Mutating a minibinder against a barstar domain protein

The target is a barstar (barnase inhibitor) domain-containing protein from Alphaproteobacteria, possibly just one domain of it: MFSDALNLNGVDWPLLQNGAVNLFKNLTYFVDTQTDLKTAGYEVGYVDCHSGIKAFCAQLSDILNWSEQFGYDEWSGNLDALDDAFCTYPFSESGKSVLAFEAFDQIVNEDAYFASGILDVIERSSRNHLLFSRRLIALVQTNDPGYSCENIGGRSANWNPKEWFQADRF

The starting binder has 86 residues: DLEELLREARKVLEIARTLLKIAREAGFSSEEMELIFFFLYYEAMRAIERQFQRIYRENPDEARRYIARFQTIKERFEELIREIRA

Folding the sequences together gives this model.
Amino acid sequence: MFSDALNLNGVDWPLLQNGAVNLFKNLTYFVDTQTDLKTAGYEVGYVDCHSGIKAFCAQLSDILNWSEQFGYDEWSGNLDALDDAFCTYPFSESGKSVLAFEAFDQIVNEDAYFASGILDVIERSSRNHLLFSRRLIALVQTNDPGYSCENIGGRSANWNPKEWFQADRF
Amino acid sequence: DLEELLREARKVLEIARTLLKIAREAGFSSEEMELIFFFLYYEAMRAIERQFQRIYRENPDEARRYIARFQTIKERFEELIREIRA
């Protein structure tokens, strides 16, 4: 029912059309994309991944309003519980949210299975929310120019088009 | 094989030029042609980029020697959108 190929009025369609998980290396492109989405009505949830998985989980828990959604527990990093939290993602009134993970290569290096599990949850939930006119996008900044993550929600993470074949990415 | 991938990228560019010419002759508007172009561009170039990444992971030095040639093809694609908008 949703006609992405025929409705290109939104700045966000290239970030949703073939999956919602988008890869960046260049920090300027990463920041500029967040700004463009914010101007288009997206609420931005930023996570700095430099301090590893524990800090990542704490920051993401805050974005998800974990304690208010689920009462007394902090998110422990359990992926099944995360799936539940993304099912009830706390969208603002705009119904449009973007998660921006800076230095996600730090999470991948610490635990690649956990890292891919995070992206899988996001992709699957984004597809489900899209059916109800809610938009969830992930911008994933990595310092690994060849990073690849396949089989997330039946799709793959996509490098942003500005960095296709760019010499300074490699 | 990077030479084969480069040849494939050139073929995709020729197909895109042909499809846009046909669309123009069929009376498509500039906005309709932009939609066709962006769909072709994103689908085809994403596939080529993904294959390039696989080769890069196995042989980064060789893949780097080809970046400029792939970037040229990408730029030629982007020139097509300029022609559509003119």

The binder's second and third helices face a site that includes the target's W13 and P14, a loop around G146, and the stretch from N158 to F170, rich in aromatic side chains. All structures and outcomes here come from a structural model, so treat them as plausible predictions that no experiment has checked. Each trial mutates the baseline, meaning the best binder so far, and is compared with it.

Trial 1 combines E43H and R57K in helix 2 and ranks about the same, so the baseline stays. H43 only grazes the target's N18, to which the glutamate made a hydrogen bond. K57 keeps arginine's hydrogen bond to the target's S148 but loses the one to the G146 backbone. Both lost bonds seem dispensable here.

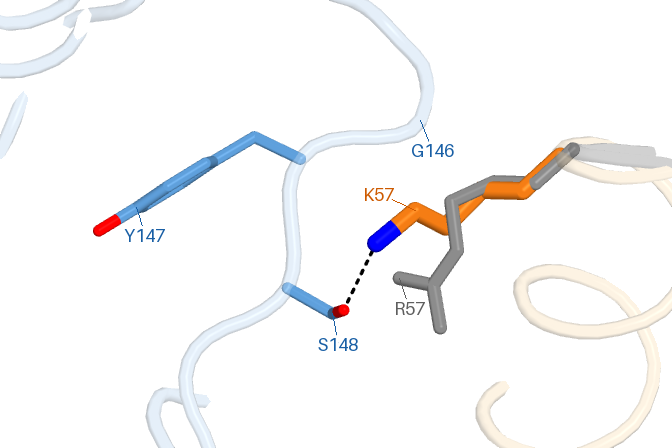
R57K beside target G146, Y147 and S148, with the old side chain gray, the new one orange and the target's residues blue. Dashes in these pictures mark polar contacts in a single prediction; the text follows the consensus of the predictions, so the two can differ.

Trial 2, F70Y in helix 3, leaves the ranking essentially unchanged and is not kept. Either ring rests against the target's F165, and the added hydroxyl appears to be tolerated.

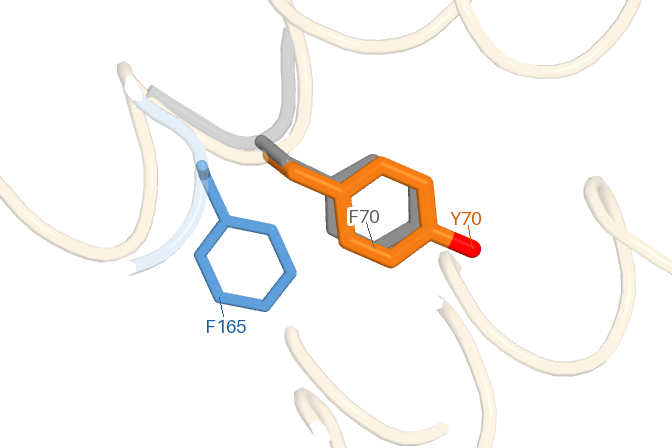
F70Y next to the target's F165.

In trial 3, Y41F and E49N in helix 2 rank worse. F41 loses the tyrosine's contact with the target's W164. N49 touches W164 and F165, but a neutral amide cannot replace glutamate's salt bridge to the target's R169. Either loss could be responsible.

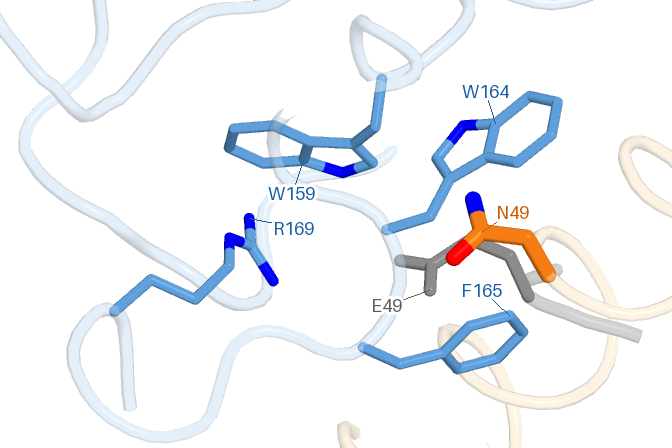
E49N with target W159, W164, F165 and R169.

Trial 4 pairs F52W with R54H, also in helix 2, and the design ranks worse. W52 meets the target's F165 and F170 just as phenylalanine does, while H54 gives up arginine's salt bridge to the target's E150. That loss is a plausible cause, but the bulkier ring could also matter, since the binder's Y56 and R64 lose contacts too.

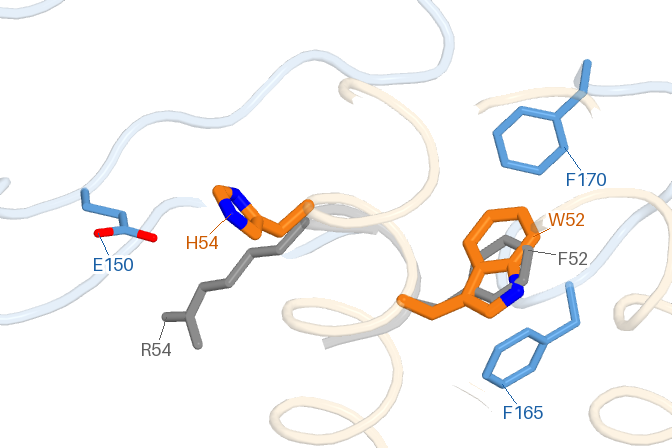
F52W and R54H with target E150, F165 and F170.

E31H in helix 2, trial 5, makes no real difference to the ranking and is dropped. Neither side chain touches the target consistently, which probably explains the indifference.

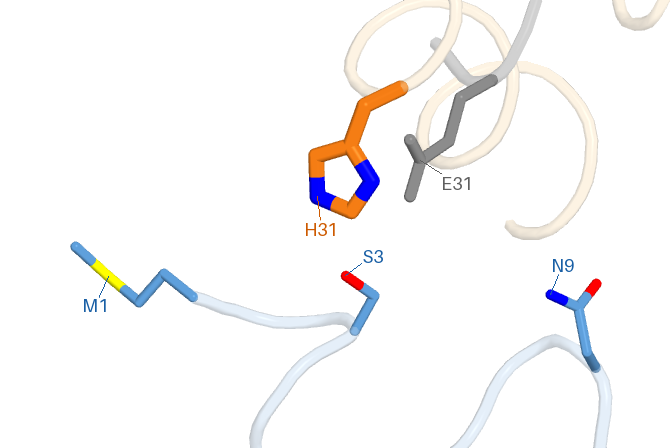
E31H with target M1, S3 and N9.

Trial 6 is F39Y in helix 2, and it ranks level with the baseline. The phenylalanine only brushes the target's Q17, whereas the tyrosine leans against W13. The new contact brings no evident benefit, and the baseline stands.

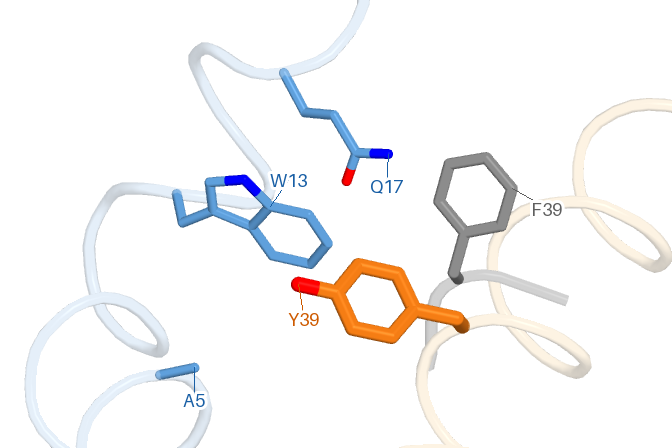
F39Y with target A5, W13 and Q17.

With M45F and E49D in helix 2, trial 7 ranks worse. Methionine lies against the target's W164 and F165, but F45 touches only W164. D49 retains the salt bridge to the target's R169, so keeping the charge is not enough for this pair. The rigid ring or the shorter acid may fit less well.

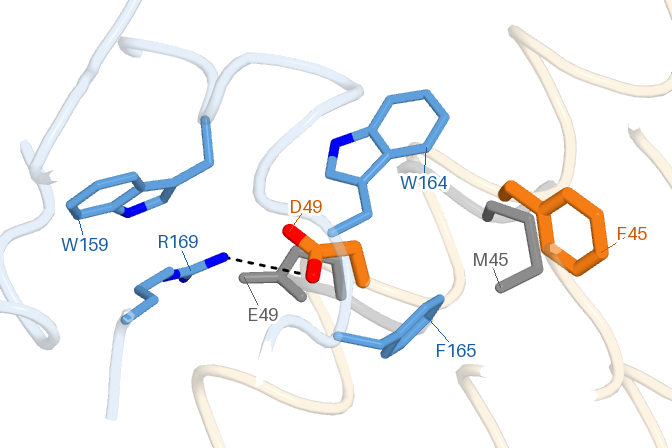
M45F and E49D with target W159, W164, F165 and R169.

Trial 8 puts M45W and R50T into helix 2, and the result ranks worse. W45 still contacts the target's W164 and F165, while the short T50 loses arginine's hydrogen bond to the target's N158. The cost could come from that missing bond or from crowding by the tryptophan.

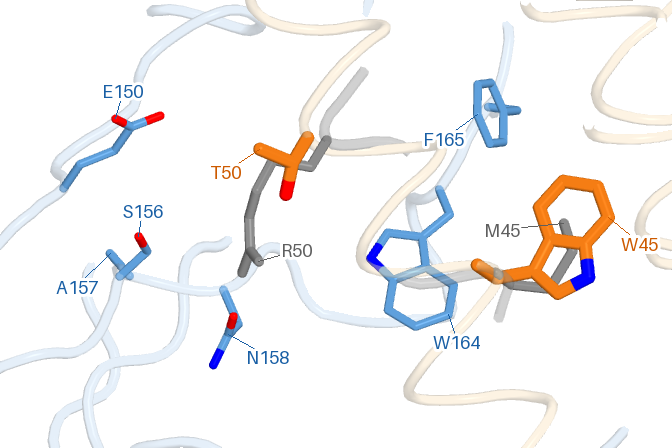
M45W and R50T with target E150, S156, A157, N158, W164 and F165.

F70N, alone in helix 3 for trial 9, ranks far worse. The small polar side chain loses contact with the target's F165, and the binder's Y41, Y56 and R64 each lose a contact as well. Since tyrosine is tolerated here, I infer that a ring against F165 helps seat the wider interface.

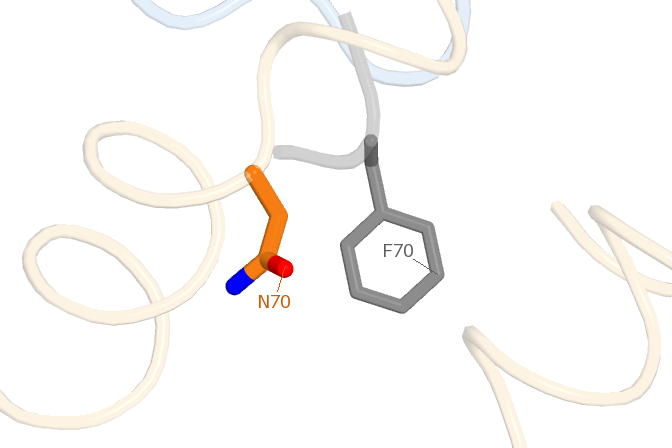
F70N, with the old binder laid onto the new pose and no target residue close enough to draw.

Trial 10 brings F37W and M45L into helix 2 and ranks better, making this the new baseline. Position 37 has no lasting target contact with either ring. L45 stays against the target's W164 but no longer touches F165, which the binder's K74 now reaches. Leucine is less flexible than methionine and favors helices, which may help, but the contacts don't explain the gain and neither mutation can be credited alone.

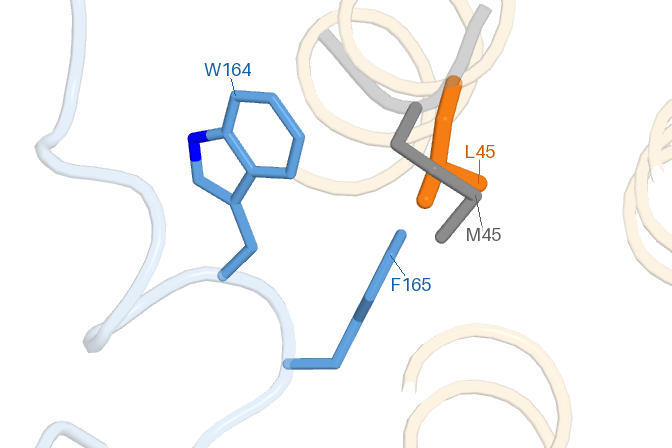
M45L beside target W164 and F165.

In trial 11, F38A and F52V in helix 2 rank worse than this new baseline. F38 covers the target's L8 and W13, which alanine hardly reaches. V52 keeps the target's F165 but loses F170. Both mutations remove hydrophobic surface from the interface, a likely reason for the decline.

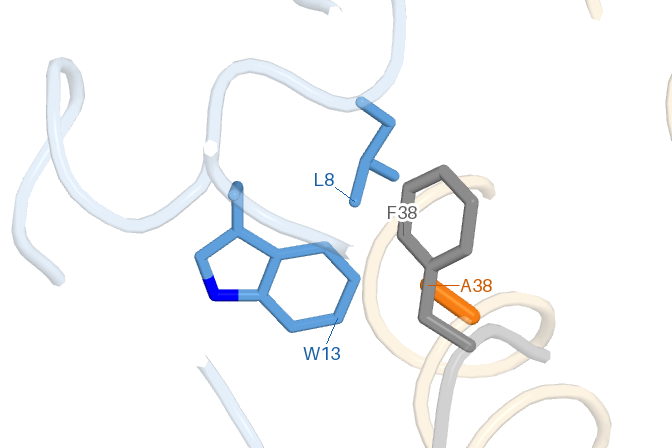
F38A with target L8 and W13.

Trial 12, R57S in helix 2 with F70I in helix 3, ranks far worse. Serine loses arginine's contact with the target's G146 and its hydrogen bond to S148. I70 still touches the target's F165, though the binder's I67 no longer does. A branched side chain may be a poor substitute for a flat ring, but the two effects cannot be separated.

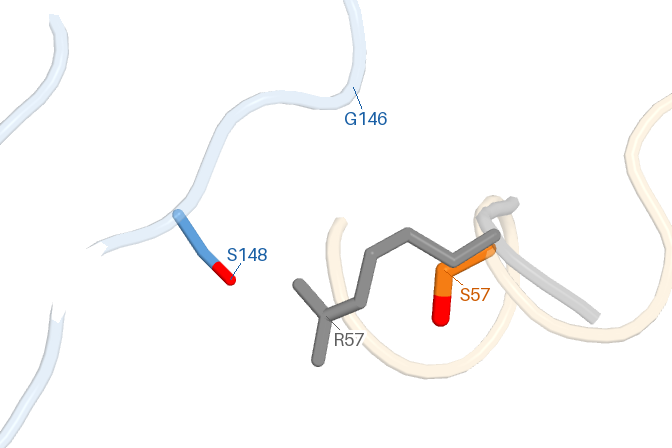
R57S with target G146 and S148.

For trial 13, Q53T in helix 2 ranks better and joins the baseline. In the preceding baseline, glutamine touches the target's G146 and W159 and hydrogen bonds to R169 and the G146 backbone. Threonine still touches G146 and bonds to R169, but gives up the rest. Elsewhere, the binder's E43, L45 and I67 pick up the target's N18, F165 and Q166, respectively. Perhaps the compact side chain lets the helices settle more snugly.

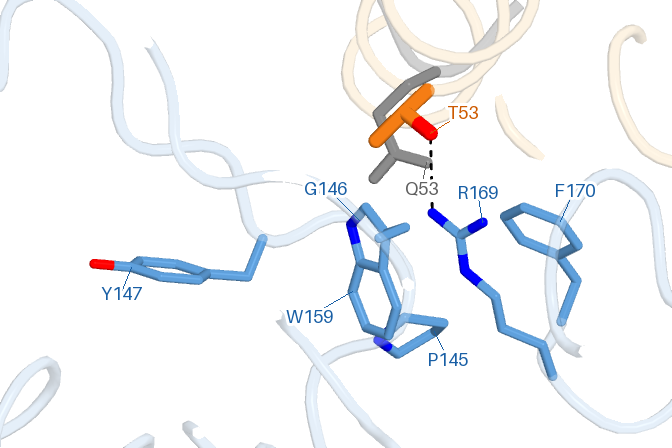
Q53T with target P145, G146, Y147, W159, R169 and F170.

Trial 14 combines R57W in helix 2 with R85H near the end of helix 3, and ranks far worse. W57 lies against the target's P145 and G146 but lacks the hydrogen bond to S148. H85 loses only a marginal contact with the target's N9. Position 57 is therefore the likelier cause, though it is not isolated here.

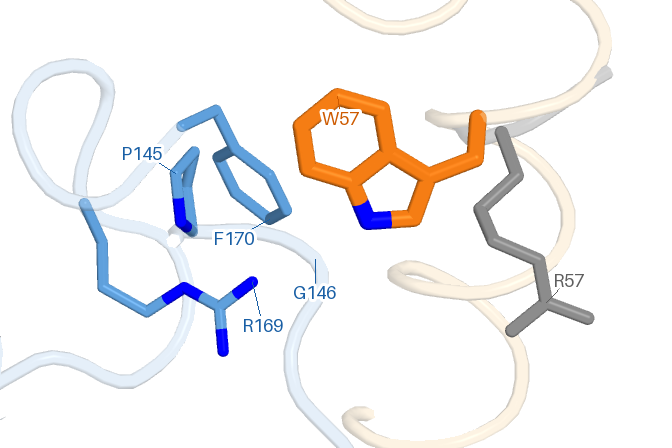
R57W with target P145, G146, R169 and F170, the old binder laid onto the new pose.

L45A in helix 2 and R85Q in helix 3 make trial 15, which ranks worse. Leucine now contacts the target's W164 and F165, whereas alanine only skims W164. Q85 drops arginine's faint contact with the target's N9. Lost packing against the aromatic pair seems the more probable explanation.

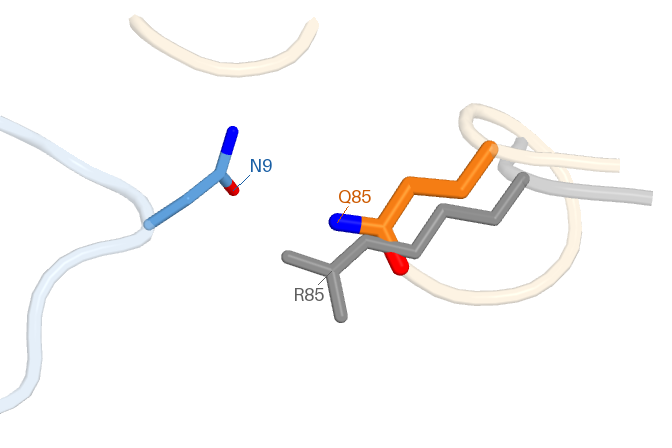
R85Q near the target's N9.

Trial 16 makes R57L alone in helix 2, and it ranks worse. Leucine still touches the target's G146 but cannot hydrogen bond to S148, and the binder's F52, T53 and Y56 each lose a packing contact. Of the replacements tried here, only lysine keeps the S148 bond, and only its trial holds level. That suggests a need for a long, positively charged hydrogen bond donor.

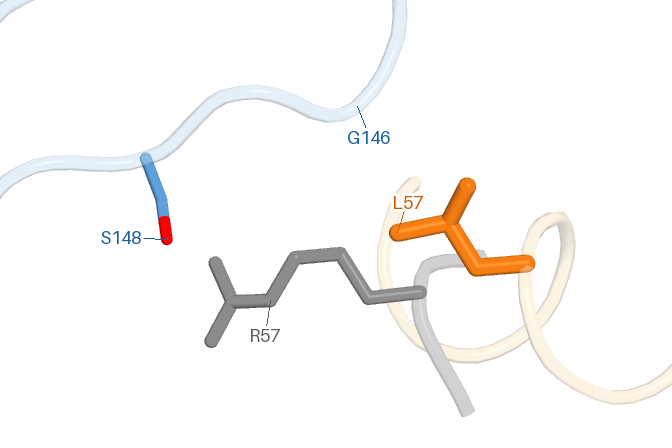
R57L with target G146 and S148.

The best design overall comes from trial 13 and carries F37W, M45L and Q53T. It ranks far better than the start, and its interface is predicted with confidence: DLEELLREARKVLEIARTLLKIAREAGFSSEEMELIWFFLYYEALRAIERQFTRIYRENPDEARRYIARFQTIKERFEELIREIRA

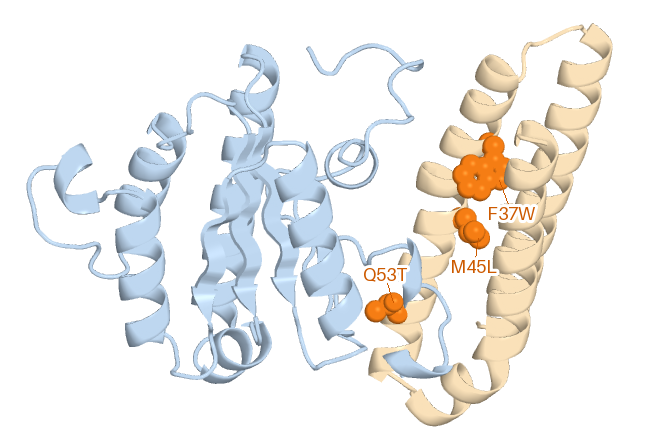
The final complex, with the target pale blue, the binder pale orange and the side chains that differ from the start as orange spheres.

The predictions favor a hydrophobic face around the target's W164, F165 and F170, supplied by the binder's Y41, L45, I48, F52, Y56, I67 and F70. The clearest preference is for an aromatic ring at 70, either phenylalanine or tyrosine. A medium aliphatic side chain seems to suit 45, where alanine and large rings appear only in pairs that rank worse. The binder's F38 and Y42 cover the patch around the target's W13, though Y42, I48, Y56 and I67 are never mutated.

Around that face, the predictions favor a compact threonine at binder position 53 and a long basic residue at 57 that reaches the target's S148. With evidence only from paired mutations, they also support keeping the binder's E49 for the target's R169, R50 for N158 and R54 for E150. Avoid a small polar residue at 70, hydrophobic replacements at 57, and shrinking 38 and 52 together.